Client: The target is the energy transducer TonB from Chromatiales.

Target sequence: MEADESPERVSEAATDTAADEATAAQASAESDAPTTEPGFSAGYLDNPPPAYPRASQRLREEGEVRLRVVVDREGKPVTWSVVQSSGHERLDRAAKEAVAKWRFDPATRGGEPVRGEVIVPLQFTLR

Starting binder: HFNYYRFMLENVRKGNSFEEAEDLIEEYLDRIGASEEEKKEAIRIADRSADAAMLYYYVYERR

This is the structural model for those sequences.
Amino acid sequence: MEADESPERVSEAATDTAADEATAAQASAESDAPTTEPGFSAGYLDNPPPAYPRASQRLREEGEVRLRVVVDREGKPVTWSVVQSSGHERLDRAAKEAVAKWRFDPATRGGEPVRGEVIVPLQFTLR
Amino acid sequence: HFNYYRFMLENVRKGNSFEEAEDLIEEYLDRIGASEEEKKEAIRIADRSADAAMLYYYVYERR
């Protein structure tokens, strides 16, 4: 009635050694390797602009929101915060609502996807 | 008694906008006779709850 033997014993030994070397190499590469920040503008990402709030249109509220967005290795946002308000809470909320649904090209270090952050400017302008 | 987090999460799940959810909150506060200061505080709480609800929904539920 004992639990089965771990089937990963052979794999674990080889994996541990390779993982240790890969981790050390990756840490060193992160120190010196070229990096990119997350991207959000490529057409294939299909990141729609924020909806312009109806109340803001009536009140003629305009401005730019700058959001700090943390993006995971898969290109998905994991948190967002306002680093520069548009001056209007309604616009700031609309910007956050849009970005929460976006997809990003992930940050890279040495060509490998890593968690990163990017500043996203979102302009609200009435024509 | 009003659970802002649960309410905002339900709206995110339905695809409703912040504007729609906050309109409903304001309707509720008007029905119970809330002061202008109470409405301002409620909207501040709703905004924080909306951020948490979006974080939970898009990062954890939908992933």
């Amino acid at each position: 009635m004992e639990a089965d033997e771990s089937p990963e014993r052979v794999s674990e030994a080889a994996t541990d050694t390779a993982a240790d070397e890969a981790t050390a190499a990756q840490a060193s590469a992160e120190s010196d390797a070229p990096t990119t920040e997350p991207g959000f503008s490529a057409g294939y990402l299909d990141n729609p602009p924020p909806a312009y709030p109806r109340a803001s249109q009536r009140l003629r509220e305009e401005g730019e929101v700058r959001l700090r967005v943390v993006v995971d290795r898969e290109g998905k946002p994991v948190t967002w915060s306002v680093v520069q308000s548009s001056g209007h809470e309604r616009l700031d909320r609309a910007a956050k609502e849009a970005v929460a649904k976006w997809r990003f090209d992930p940050a890279t270090r040495g060509g490998e996807p890593v968690r990163g952050e990017v500043i996203v400017p979102l302009q609200f302008t009435l024509r | 008694h009003f659970n802002y987090y649960r309410f905002m999460l339900e709206n995110v799940r339905k695809g409703n906008s912040f504007e729609e959810a906050e309109d409903l909150i304001e309707e509720y506060l008007d029905r119970i006779g809330a002061s202008e200061e109470e409405k301002k505080e409620a909207i501040r709480i709703a905004d924080r709850s909306a951020d948490a609800a979006m974080l939970y929904y898009y990062v954890y539920e939908r992933r």

Consultant: Every structure and effect here comes from computation rather than experiment.

Client: Does binding rise after changing binder Asp47 to Tyr?

Consultant: No, it is predicted to stay about flat. In helix 3, Asp47 forms a salt bridge with target Arg93 but sits near the negative target Glu89. Tyrosine lies against both and makes a backbone hydrogen bond with Arg93, while binder Met54 loses target Ala100. Gains and losses seem to cancel, and the starting binder remains the baseline.

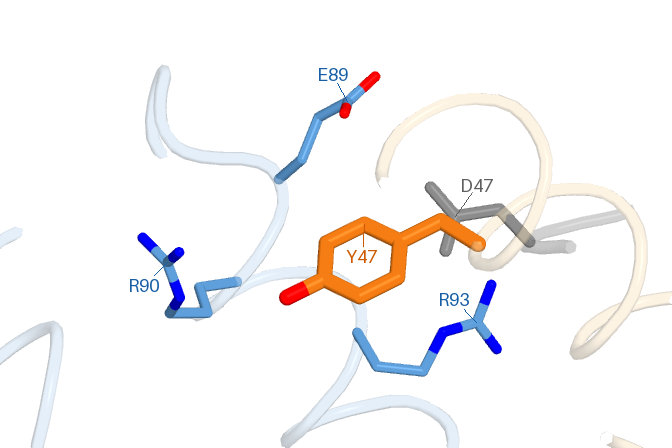
Binder Asp47 to Tyr beside target Glu89, Arg90 and Arg93, with the old side chain gray, the new one orange and target residues blue. The close-ups each come from a single predicted structure, whose polar contacts are dashed; some don't hold up in repeat predictions, and the text doesn't count them.

Client: Any binding penalty from Glu19 to Ser, Glu22 to Met and Arg48 to Leu?

Consultant: None; it's a predicted bonus, and this design becomes the baseline. In helix 2, Ser19 gives up glutamate's bonds to target Arg54 and Ala55, and Met22 rests against target Arg93 in place of a salt bridge. Binder position 48 has no lasting contact either way. Elsewhere, some packing is lost, but binder Glu26 pairs with target Arg90 and binder Tyr58 hydrogen-bonds to target Glu97. No single change can take the credit.

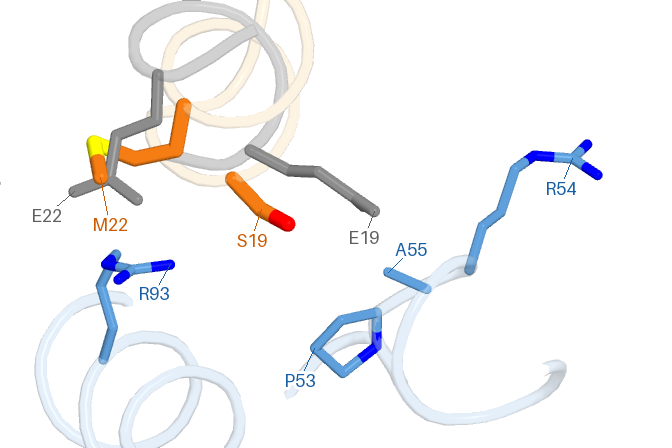
Binder Glu19 to Ser and Glu22 to Met, with target Pro53, Arg54, Ala55 and Arg93.

Client: Is combining Ser17 to Tyr, Tyr58 to Ala and Arg63 to Lys neutral for binding?

Consultant: No, it's predicted to be very detrimental, leaving no reliable placement on the target. Binder loop residues 17 and 63 only graze the surface in the baseline, whereas Tyr58 in helix 3 lies against target Glu97, Ala100 and Lys101. Losing that ring is a plausible cause, though not an isolated one.

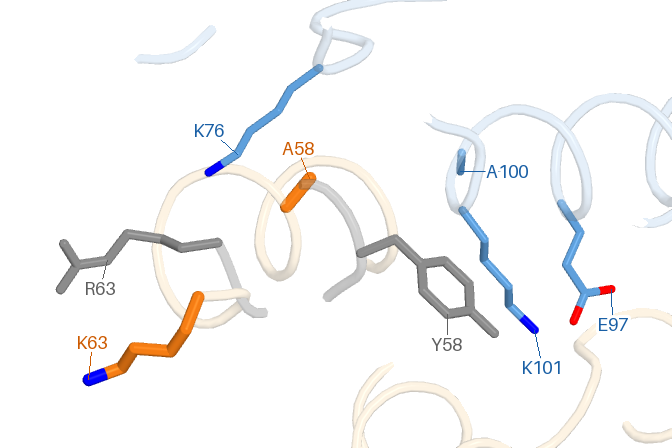
Binder Tyr58 to Ala and Arg63 to Lys, with target Lys76, Glu97, Ala100 and Lys101.

Client: Does binding rise after Asp51 to Glu, Tyr58 to Thr and Arg63 to Tyr?

Consultant: No, predicted binding falls steeply, and the new contacts are uncertain. Threonine probably cannot cover the ring's patch, and a longer acid at 51, in helix 3, may misalign the salt bridge to target Lys96. The bulkier terminal ring could also contribute.

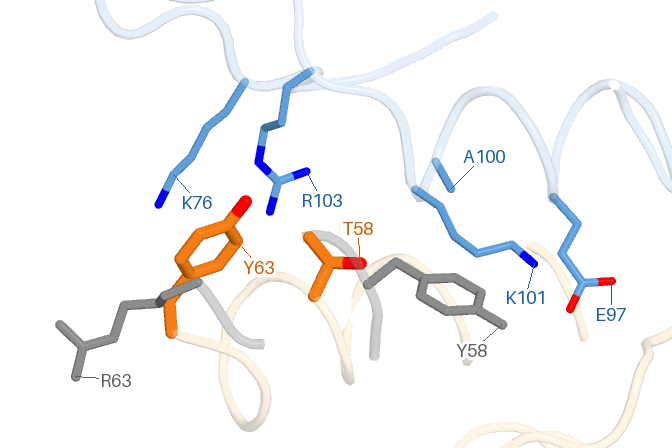
Binder Tyr58 to Thr and Arg63 to Tyr, overlaid on the baseline pose, with target Lys76, Glu97, Lys101 and Arg103.

Client: Any penalty from Ser17 to Gln?

Consultant: None; it's a computed bonus, so Gln17 joins the baseline. Serine skims target Glu97, and glutamine also brushes target Ala51, which hardly explains the gain. The benefit may be indirect: binder Asp51 gains a hydrogen bond to target Trp80 while losing its packing against Lys96, binder Met54 regains target Ala100, and binder Asp47 escapes the like charge of target Glu89.

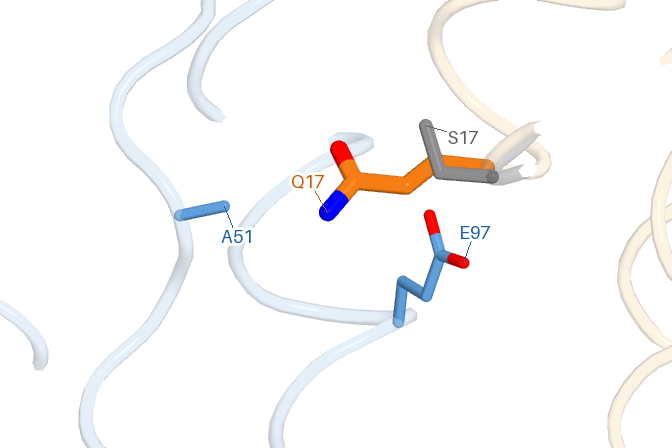
Binder Ser17 to Gln, with target Ala51 and Glu97.

Client: Is Met54 to Phe neutral as far as binding goes?

Consultant: No, it's modelled as highly detrimental. From helix 3, methionine nestles among target Trp80, Lys96, Glu97 and Ala100. Phenylalanine yields no dependable complex, perhaps because a rigid ring cannot fit where a flexible chain does.

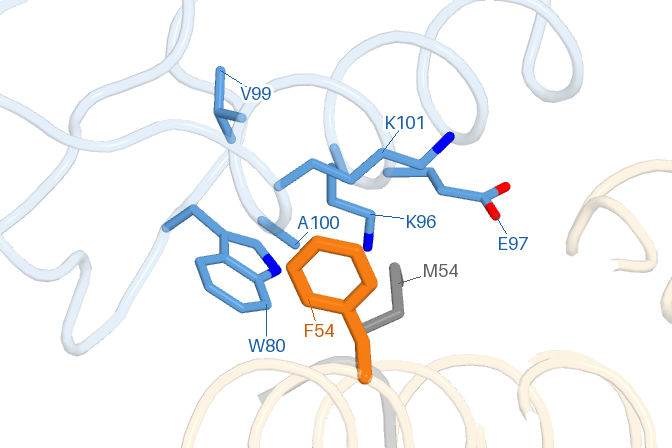
Binder Met54 to Phe, overlaid on the baseline pose, with target Trp80, Lys96, Glu97 and Ala100.

Client: Tell me whether binding rises after Tyr58 to Phe.

Consultant: No, it falls sharply in the prediction, with no clear docking. Baseline Tyr58 hydrogen-bonds to target Glu97 and has a backbone hydrogen bond with target Arg103. Phenylalanine lacks only the hydroxyl, suggesting that this site needs a polar tip as well as a ring.

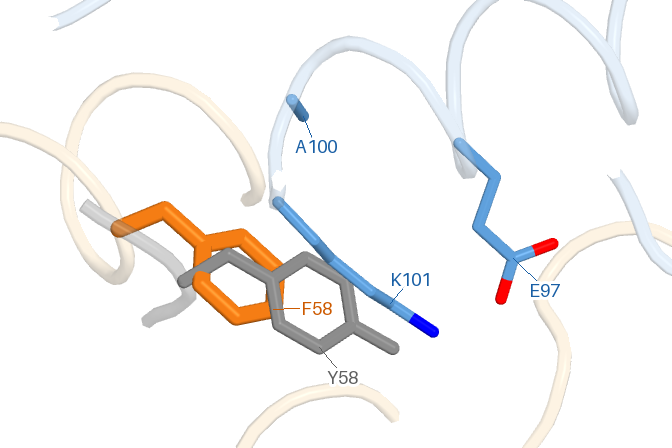
Binder Tyr58 to Phe, with target Glu97, Ala100 and Lys101.

Client: Any penalty from Glu26 to Gln, Asp51 to Thr and Leu55 to Met?

Consultant: Yes, a large predicted penalty, and the binder's position becomes doubtful. Glu26 in helix 2 pairs with target Arg93 in the current baseline, and Asp51 with target Lys96; both lose their charge. Leu55 in helix 3, which sits against target Val78 and Trp80, changes shape. Any of these could be responsible.

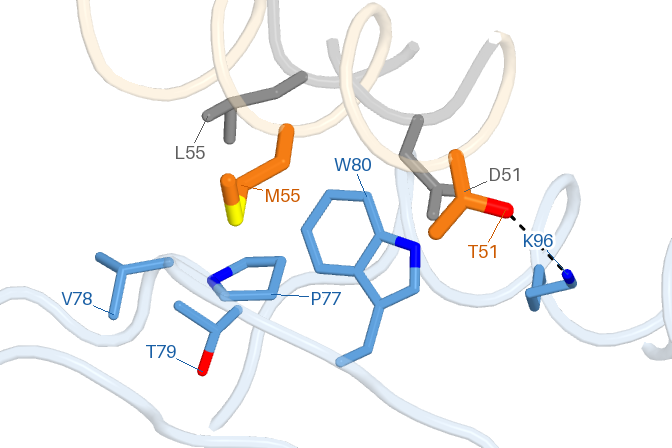
Binder Leu55 to Met and Asp51 to Thr, with target Val78, Trp80 and Lys96.

Client: Is Glu20 to Ser a neutral change?

Consultant: No, it's computed to be very detrimental, with no convincing bound arrangement. Glu20 in helix 2 only brushes target Arg54, so contacts don't explain the size of the drop. Longer-range charge attraction might matter.

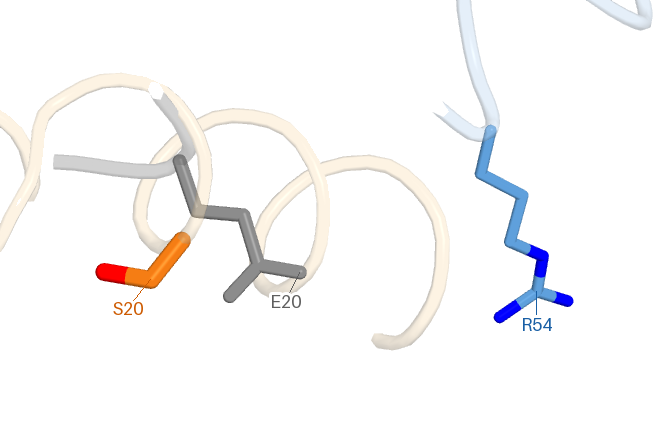
Binder Glu20 to Ser, with target Arg54.

Client: Does binding rise after Gln17 to Leu, Asp47 to Asn and Leu55 to Val?

Consultant: No, expected binding falls a long way, and the interface is unresolved. Asparagine cannot keep the salt bridge to target Arg93, valine may fall short of target Val78 and Trp80, and leucine makes a polar loop position greasy. Their effects can't be separated.

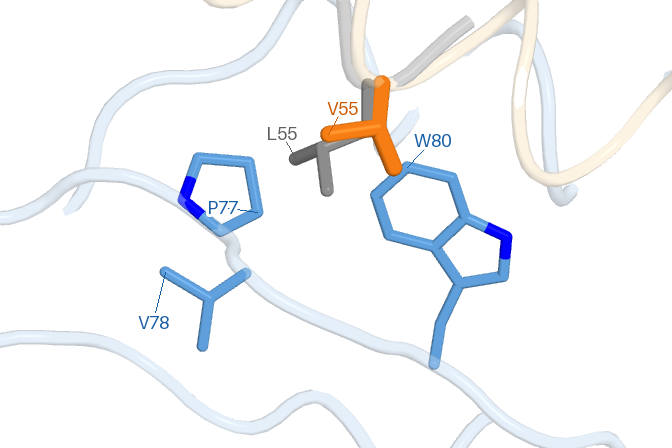
Binder Leu55 to Val, with target Pro77, Val78 and Trp80.

Client: Any binding penalty from Tyr58 to Gln?

Consultant: Yes, a heavy one is predicted, without a trustworthy complex. Glutamine can form hydrogen bonds but lacks the ring that covers target Ala100 and Lys101. Alongside the phenylalanine design, this suggests that ring and hydroxyl work together.

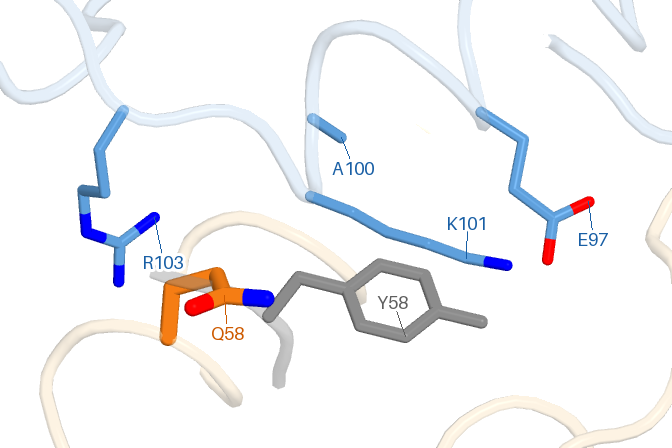
Binder Tyr58 to Gln, overlaid on the baseline pose, with target Glu97, Ala100, Lys101 and Arg103.

Client: Is Met22 to Leu neutral for binding?

Consultant: No, it's predicted to be strongly detrimental, leaving the docking uncertain. Methionine rests against target Arg93. Leucine is also hydrophobic, but its shorter, branched chain may follow the arginine less well.

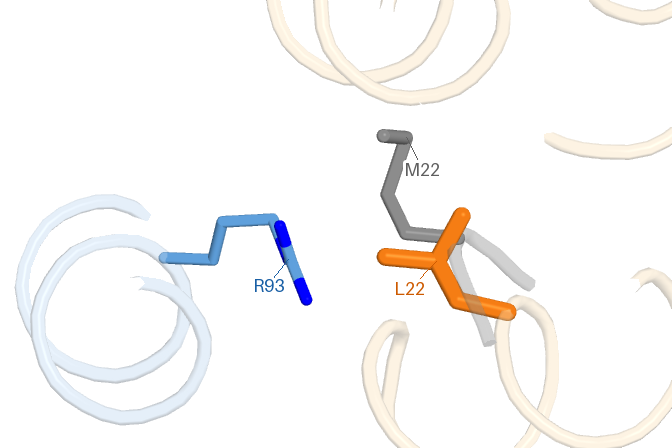
Binder Met22 to Leu, with target Arg93.

Client: Tell me whether binding rises after Asp51 to Tyr.

Consultant: No, modelled binding plunges, and no credible fit emerges. Aspartate links target Trp80 and Lys96 through a hydrogen bond and a salt bridge. Tyrosine removes the charge and probably crowds the spot.

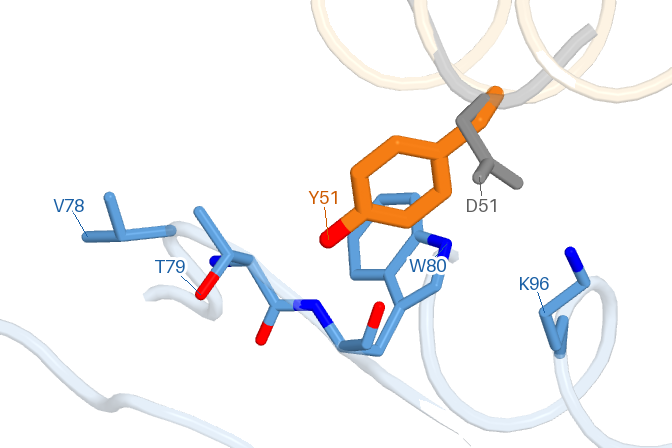
Binder Asp51 to Tyr, overlaid on the baseline pose, with target Val78, Trp80 and Lys96.

Client: Any penalty from Asp23 to Gly?

Consultant: Yes, a severe computed penalty, with no settled placement. Asp23 forms a salt bridge with target Arg90. Glycine cannot, and its flexibility may also weaken binder helix 2.

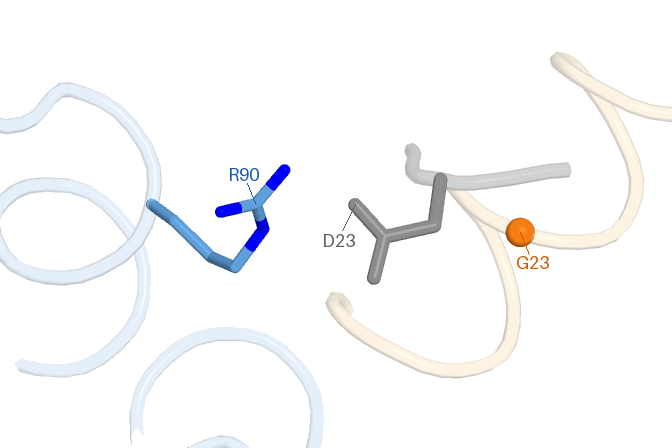
Binder Asp23 to Gly, with target Arg90.

Client: Is Met54 to Asn a neutral change?

Consultant: No, it's very detrimental in the prediction, and the new contacts can't be trusted. Short, polar asparagine probably cannot replace methionine against target Trp80 and Ala100. Since phenylalanine also fares badly, shape seems to matter alongside hydrophobicity.

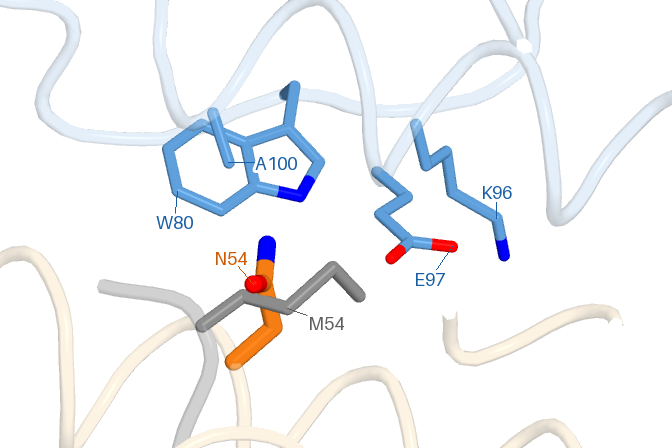
Binder Met54 to Asn, with target Trp80, Lys96, Glu97 and Ala100.

Client: Does binding rise after Phe18 to Tyr?

Consultant: Yes, predicted binding rises greatly, making this the baseline. In helix 2, phenylalanine contacts target Glu97 and shares a backbone hydrogen bond with it. Tyrosine keeps both and also lies against target Arg93 and Lys96, while binder Ser19 gains contact with target Arg90. A polar-tipped ring may suit these charged surroundings better, although no new hydrogen bond appears.

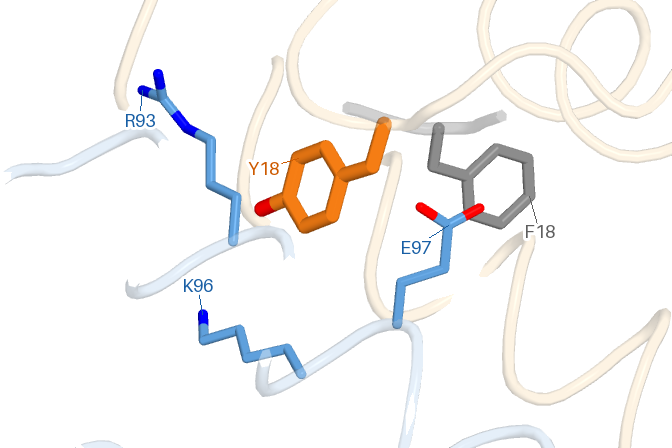
Binder Phe18 to Tyr, with target Arg93, Lys96 and Glu97.

Client: Which design is best overall?

Consultant: The one carrying Ser17 to Gln, Phe18 to Tyr, Glu19 to Ser, Glu22 to Met and Arg48 to Leu. It is predicted to bind far better than the start, with a confidently modelled interface.

Its sequence is: HFNYYRFMLENVRKGNQYSEAMDLIEEYLDRIGASEEEKKEAIRIADLSADAAMLYYYVYERR

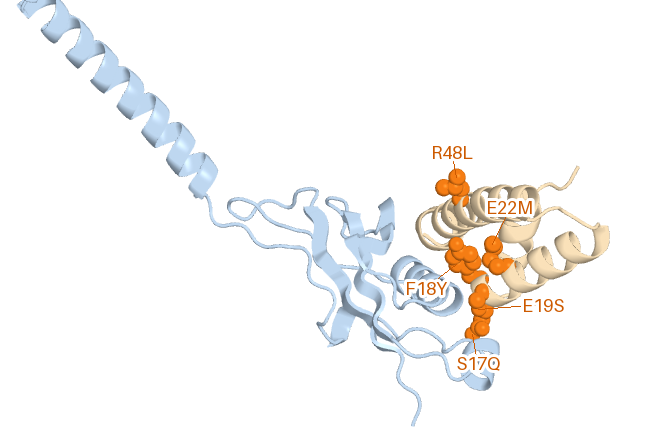
The whole final complex, with the target pale blue, the binder pale orange and side chains that differ from the start as orange spheres.

Client: What does this target want from a binder?

Consultant: The predictions favor two helices that combine closely fitted side chains with acids facing the target's positive charges. On binder helix 2, they favor tyrosine at 18 against target Arg93, Lys96 and Glu97, and flexible methionine at 22 against Arg93. Binder Glu20 and Asp23 pair with target Arg54 and Arg90 in the final model, and the preceding loop does better with glutamine than serine at 17.

On binder helix 3, they favor a short acid at 51 for target Trp80 and Lys96, methionine at 54 against target Trp80 and Ala100, and tyrosine at 58 over target Ala100 and Lys101. Binder Leu55 and Val59 add hydrophobic contact around target Trp80, though neither is tested alone. Binder Asp47 pairs with target Arg93, but tyrosine does about as well there in the starting design.

The predictions argue against removing the acids at binder positions 20, 23 or 51, putting a ring or a short polar group at 54, or giving up Tyr58. Even conservative changes, such as Met22 to Leu and Tyr58 to Phe, carry large predicted costs.